# Side chains at the interface: a minibinder for a bacterial fructose transport protein

The target was the fructose-specific EIIABC component of a bacterial phosphotransferase system (PTS), represented by a sequence that may cover just one domain.

Target sequence: MRISDVLKESCINNNLKGKTKRDVLYELAEDLKKAGLIGDIDKIVDTVLEREKLGSTGIGDGVAIPHGKLKDINSFLCAFGRSAEGVDFDAVDRKPVHIFFLLLAPYDSVSLHLKVLSRISKILRDPSFRKRILELTDSKEIYKLIIDEDTKI

The starting design was an 89-residue helical minibinder: GLEGLSEDEKMALAIFRQLAGTGDVKEFVKEAMEESEDYEEFKNKLESSEQYQFFKELFEFVKEIFGDGDFDELFKELEEMAEEYFKNQ

In silico complex, binder last:
Amino acid sequence: MRISDVLKESCINNNLKGKTKRDVLYELAEDLKKAGLIGDIDKIVDTVLEREKLGSTGIGDGVAIPHGKLKDINSFLCAFGRSAEGVDFDAVDRKPVHIFFLLLAPYDSVSLHLKVLSRISKILRDPSFRKRILELTDSKEIYKLIIDEDTKI
Amino acid sequence: GLEGLSEDEKMALAIFRQLAGTGDVKEFVKEAMEESEDYEEFKNKLESSEQYQFFKELFEFVKEIFGDGDFDELFKELEEMAEEYFKNQ
Repeated sequence: MRISDVLKESCINNNLKGKTKRDVLYELAEDLKKAGLIGDIDKIVDTVLEREKLGSTGIGDGVAIPHGKLKDINSFLCAFGRSAEGVDFDAVDRKPVHIFFLLLAPYDSVSLHLKVLSRISKILRDPSFRKRILELTDSKEIYKLIIDEDTKI
Repeated sequence: GLEGLSEDEKMALAIFRQLAGTGDVKEFVKEAMEESEDYEEFKNKLESSEQYQFFKELFEFVKEIFGDGDFDELFKELEEMAEEYFKNQ
């Protein structure tokens, strides 16, 4: 499974406006709703926030991978966002987060959850990828970069 | 030590904790056990899994930094879980 199997170009937000953890999760889930992939944004945000209480998914160097499991979806869903200003996301290094991958997994898709999370984590460990993502201004170019880097790992 | 970690080492540890945390790896192993007829098939599923191999690579990286300590307990737990499961089949 590739990131392109779960991330649609229409679910890339190159200019997140949210200032809080909840605001950013809401914006990311909103893109999934606009794509017809989910129905209840608040349910999604609440589910992910409950997971965040167990330990922040802000893994350092300006990156977070907020995620959660849902009974009401049949496929793994992904939204990407970028914040130029950065968001206080309670990251492990206590720095603002600028790059977000929101991941939503069906409850019975443990294999897919681990695989997608692992692939996104591999890409995000590359400092050149993180730098390039922040330099691009066009959502189509951001999508292409994500997909191209995924094919290399 | 902890204070001497590079940024890449800190990120790898954070990723490892996300994957090793409250169940993703354990749930994956349980699913593989339940889908396998015997221990041999189970081992082959794990060894062929890209996501399990990536987790093992992170574990070996973290283990080189911190030694064998607490992280060996995770794999011992996984091994014991699989042994008990196939013993009862």

The site on the target included helical residues R51, L54 and much of the stretch from V110 to R130, strand residues H67 and K69, and loops around I59 and V92. All structures and binding effects described here were computed, and however plausible, they remain predictions.

Each candidate was made from the best design so far and compared with it. Edits always refer to binder residues.

## 1. E7→Y + E50→W + Q51→D

This candidate, edited in helices 1 and 4, ranked lower than the starting design. Neither could be placed reliably on the target, so contacts could not explain the difference.

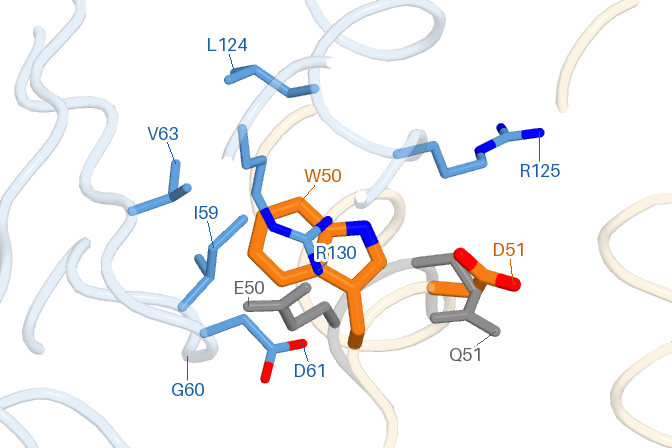
Binder edits E50→W + Q51→D near target I59, D61 and R125, with the old binder laid onto the new pose; old side chains are gray, new ones orange and target residues blue. Here and below, any dashes link polar atoms that lie close in one sampled model; the text counts only contacts that most of the models share.

## 2. E7→N + Q51→E + F54→D

Predicted affinity stayed about the same. A charge was removed from helix 1 and acids were added to helix 4, but the binding mode remained uncertain. The starting design was kept.

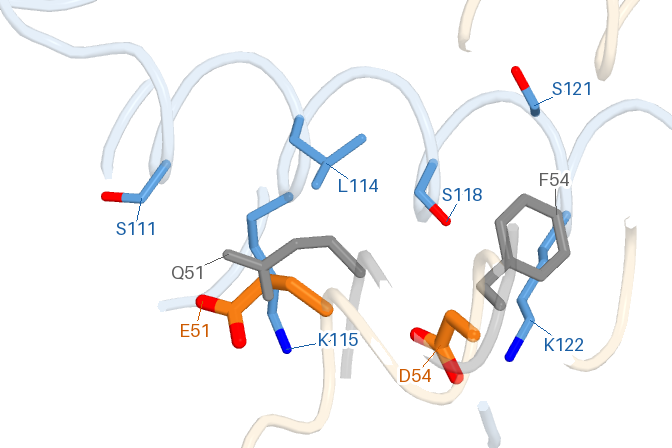
Binder edits Q51→E + F54→D, with target S111, L114, K115 and S118.

## 3. A14→T + E27→P + L58→M

With these edits in helices 1, 2 and 4, predicted affinity decreased. Proline can disrupt a helix, but without a trustworthy pose the cause stayed open.

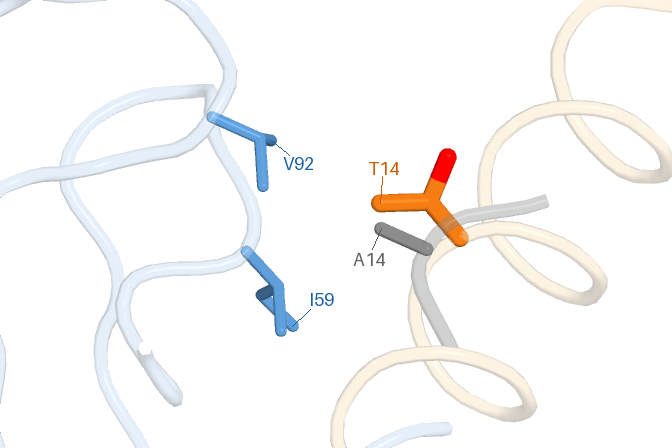
Binder edit A14→T, with target I59 and V92.

## 4. A14→V + E50→L + F54→M

This candidate was expected to be a weaker binder than the start. All the new side chains in helices 1 and 4 were hydrophobic, yet no dependable placement emerged to explain the loss.

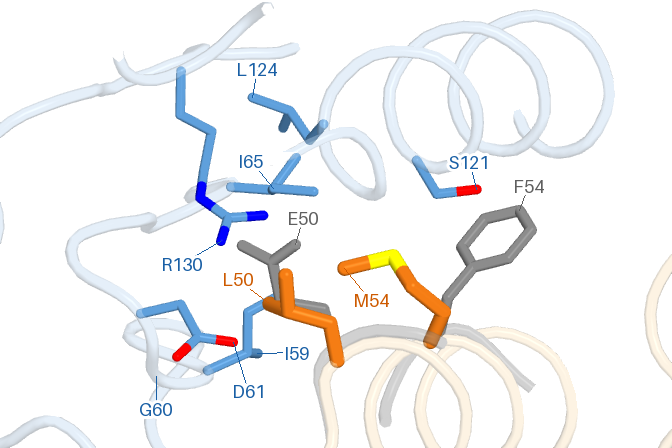
Binder edits E50→L + F54→M near target I59, I65 and L124, with the old binder laid onto the new pose.

## 5. Q18→M

Predicted affinity was far higher, and this became the best design so far. The model now had a well-defined pose, with M18 in binder helix 1 nestled against target T57, I65 and H67.

Glutamine and methionine are similar in length, but burying glutamine's amide is costly unless it finds hydrogen-bond partners. Methionine's flexible, nonpolar side chain probably suited this recess better. As the only edit, it could be credited with the gain.

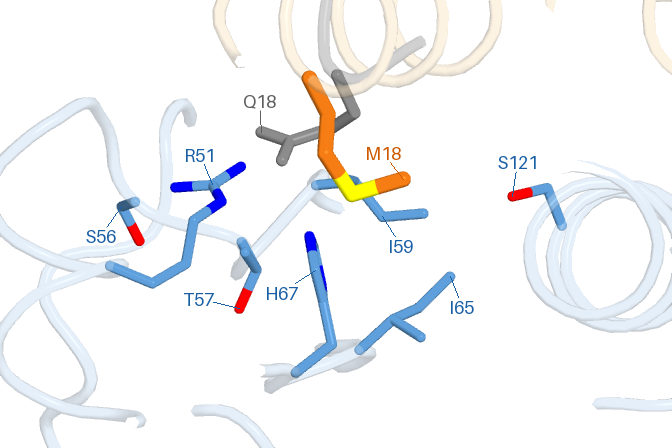
Binder edit Q18→M, with target T57, I59, I65 and H67.

## 6. A12→H + D24→G + E50→R

The candidate ranked far lower and was set aside. Its pose became uncertain. Previously, binder D24 in helix 2 had formed a salt bridge with target K69 and a hydrogen bond to H113. Binder E50 in helix 4 had paired with target R119, while A12 in helix 1 had only grazed target R125.

Glycine removed a side chain and may have loosened helix 2, and arginine reversed a charge beside a basic surface. Either could have contributed.

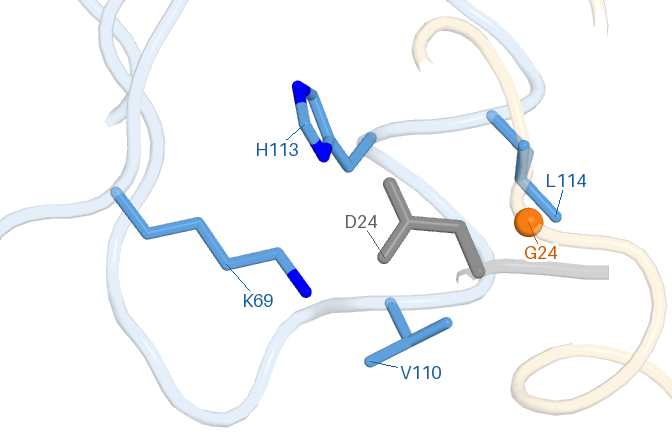
Binder edit D24→G near target K69, H113 and L114, with the variant laid onto the earlier design's pose.

## 7. V25→A + E27→I + L58→R

Predicted affinity fell sharply, and again the binder could not be positioned reliably. In helix 2, V25 had rested against target L114 and E27 against target V110; L58 in helix 4 had just brushed target R125. Shrinking the valine may have weakened the packing, and the new arginine may have been repelled by R125, but neither effect was isolated.

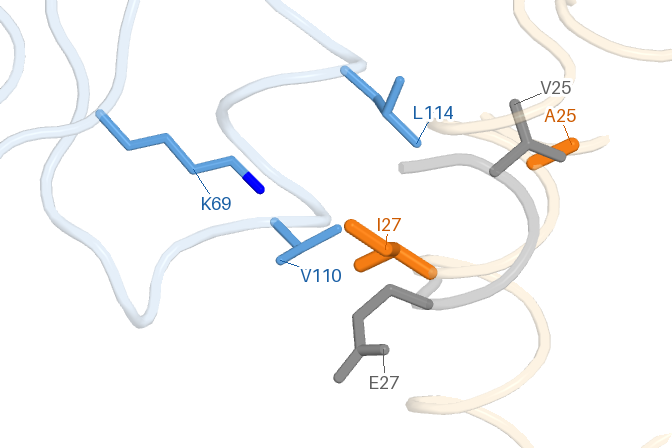
Binder edits V25→A + E27→I near target K69, V110 and L114, with the variant laid onto the earlier design's pose.

## 8. E50→W

Predicted affinity was essentially unchanged, so the edit was not kept. In helix 4, E50 had touched target K115 and formed a salt bridge with R119. Tryptophan instead lay across target S118, R119, K122 and I153. The broader packing apparently just offset the lost charge pair.

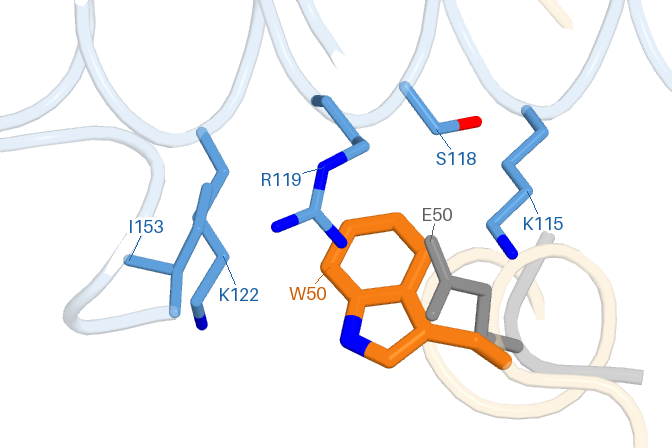
Binder edit E50→W, with target K115, S118, R119, K122 and I153.

## 9. A14→G + D24→L + Q51→E

This candidate was expected to be a stronger binder, and all three edits were carried forward. In helix 2, L24 gave up the aspartate's bonds to target K69 and H113 and settled against H113 and L114, a surface that plausibly suited a nonpolar side chain. In helix 4, E51 lost the glutamine's hydrogen bonds to target S111 but stayed against L114 and the positively charged K115.

In helix 1, G14 only skimmed target I59, which alanine had pressed against. The extra room may have let the helix reseat: binder M18 gained contact with target I59 and a backbone hydrogen bond to target R51, and binder T22 bonded to target H67. Binder E50 lost its contacts with target K115 and R119. The gain belonged to the edits as a set.

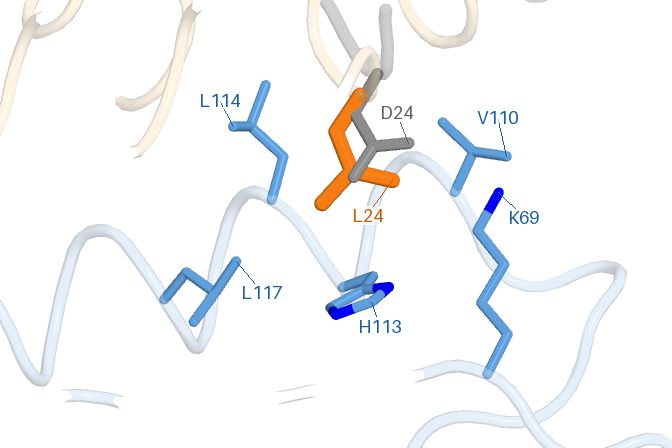
Binder edit D24→L, with target K69, H113, L114 and L117.

## 10. D8→E + M11→E + E27→P

Predicted affinity was far lower. In helix 1, lengthening D8 to glutamate broke its salt bridge with target R125. Binder M11 had lain against target D61, R125 and R130; its replacement kept R125 but brought a negative charge near D61. In helix 2, proline lost E27's salt bridge with target K69.

The binder also moved on the target, and its V25 parted from target L114. Lost charge pairs, repulsion and helix distortion were all plausible causes.

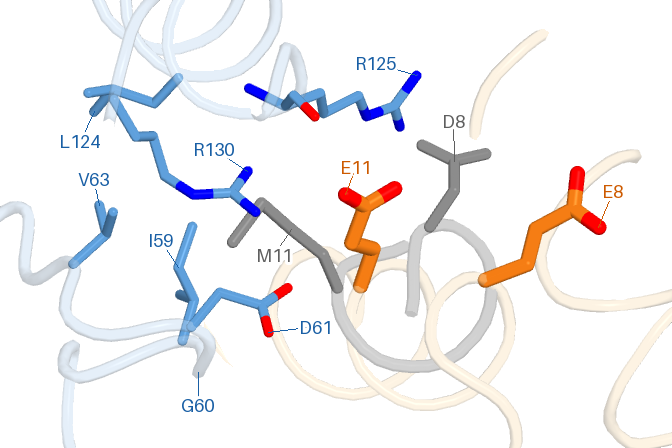
Binder edits D8→E + M11→E, with target D61, R125 and R130.

## 11. A12→G + G21→S + F54→W

The ranking hardly moved, and the edits were dropped. In helix 1, position 12 remained at the fringe of target R125, while S21 added a hydrogen bond to target R51, which glycine had scarcely reached. In helix 4, W54 kept the phenylalanine's contacts with target S118 and K122 but lost S121. These changes may have cancelled, or each may have mattered little.

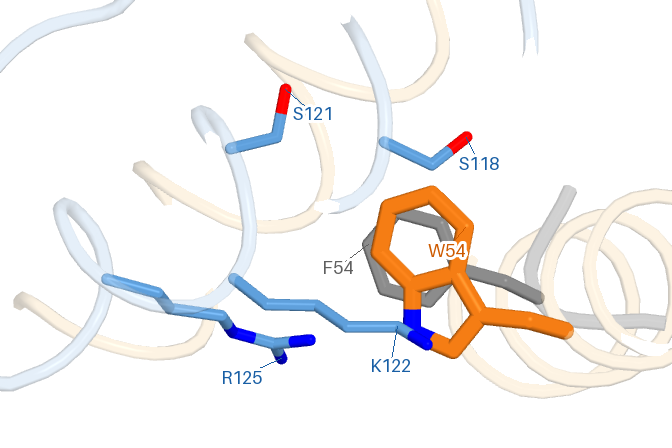
Binder edit F54→W, with target S118, S121 and K122.

## 12. G14→R + E27→K + E31→A

This candidate was expected to be a much weaker binder. In helix 2, K27 turned a salt bridge with target K69 into a meeting of positive charges, and A31 lost a faint contact with target V110 and S111.

In helix 1, R14 made fuller contact with target I59 and V92, but its bulk may have displaced the helix. Binder M18 and T22 lost their hydrogen bonds to target R51 and H67, and binder M11 left target R130. A restored salt bridge from binder E50 to target R119 did not make up the difference.

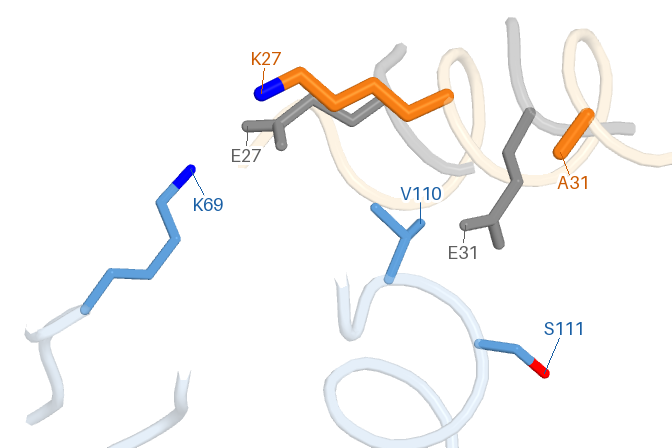
Binder edits E27→K + E31→A, with target K69, V110 and S111.

## 13. L2→I + L24→D + E51→Q

Predicted affinity decreased greatly. Position 2, in the N-terminal loop, made no lasting contact before or after. The other edits reversed part of candidate 9: binder D24 regained its bonds to target K69 and H113, and binder Q51 its hydrogen bonds to target S111. Binder E27, however, lost its salt bridge with K69.

The aspartate may have competed for that lysine while paying to shed water beside target L114. The result supported L24, E51 or both, and showed that extra polar bonds need not improve a design.

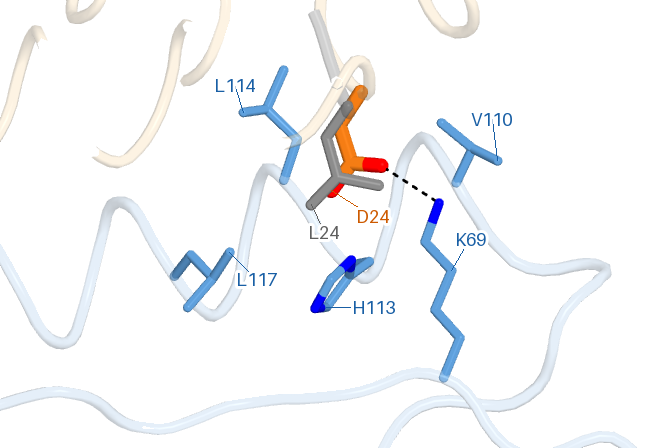
Binder edit L24→D, with target K69, V110, H113 and L114.

## 14. E7→N + K10→I + G21→S

Predicted affinity increased, and these helix 1 edits entered the best design so far. Binder E7 had sat near the similarly charged target D61; neutral N7 could rest against it. Binder I10 lightly touched target I59, G60, V92 and D93, where lysine had grazed only I59. Binder S21 again bonded to target R51, and binder M11 gained contact with target G60.

Relief of repulsion was a reasonable explanation, though unproven. E7→N had appeared in candidate 2, which lacked a reliable pose, and G21→S in candidate 11, both without net benefit.

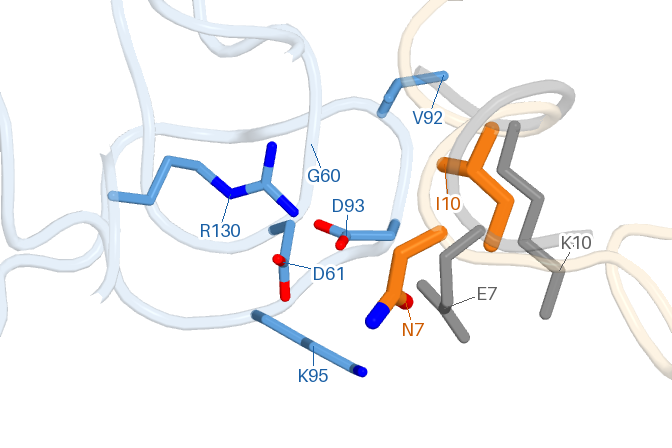
Binder edits E7→N + K10→I, with target G60, D61, V92 and D93.

## 15. L2→F + R17→K + F28→L

The candidate ranked about level and was not adopted. In the binder's loop, F2 lost the leucine's contact with target D93, and in helix 1, K17 lost a marginal contact with target V92. In helix 2, L28 met target S111 and L114 as phenylalanine had, suggesting that an aromatic ring was unnecessary there.

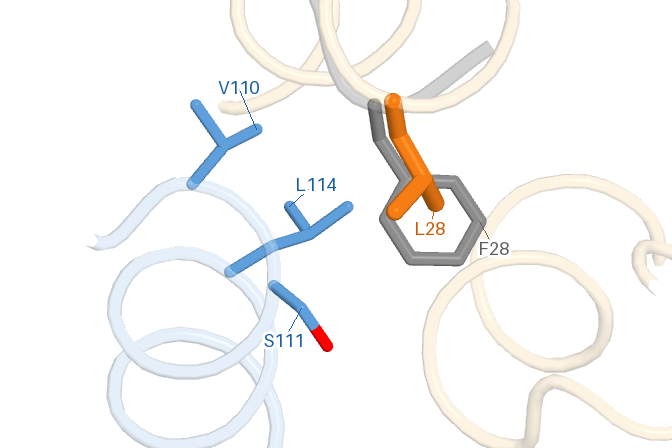
Binder edit F28→L, with target V110, S111 and L114.

## 16. L2→F + F28→L + E31→Q

Predicted affinity showed no real change, and the best design so far stood. This time binder F2 touched target V92 and D93, so its placement seemed variable. In helix 2, L28 reached target V110 as well as S111 and L114, while Q31 only brushed V110. These small adjustments appeared to matter little.

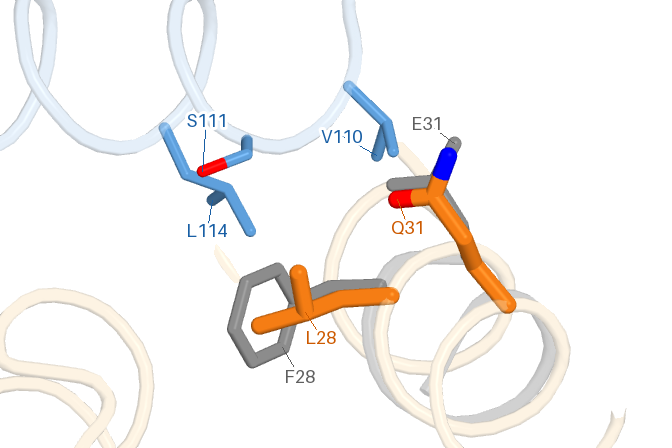
Binder edits F28→L + E31→Q, with target V110, S111 and L114.

## What the target favored

Candidate 14 was the best overall, with a confidently modelled interface and far higher predicted affinity than the start. It carried E7→N + K10→I + A14→G + Q18→M + G21→S + D24→L + Q51→E.

Final sequence: GLEGLSNDEIMALGIFRMLASTGLVKEFVKEAMEESEDYEEFKNKLESSEEYQFFKELFEFVKEIFGDGDFDELFKELEEMAEEYFKNQ

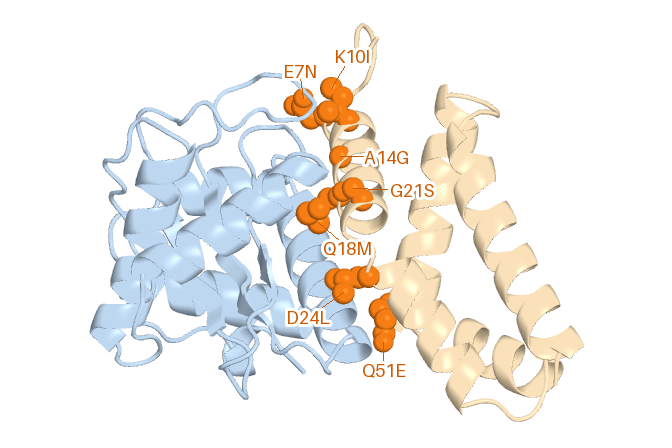
The final complex, with the target pale blue, the binder pale orange and side chains that differ from the start as orange spheres.

The clearest predicted preference was methionine at binder position 18, against target T57, I59, I65 and H67. The others rested mostly on combined edits. Along helix 1, the predictions favored nonpolar M11 and I15 by target I59 and R125, L19 by target L117, a small residue at 14 and a neutral one at 7.

Around target L114, they favored hydrophobic side chains at binder positions 24, 25 and 28, with leucine or phenylalanine acceptable at 28. Binder F54 covered target S118, S121 and K122, while position 50 tolerated glutamate or tryptophan. Polar partners completed the final interface: binder D8 with target R125, binder S21 with target R51, binder E27 with target K69, and binder E51 beside target K115 and hydrogen-bonded to S111.

The predictions argued against acids facing target D61, a positive charge facing target K69, and, on the binder, bulk at 14, aspartate or glycine at 24 and proline at 27.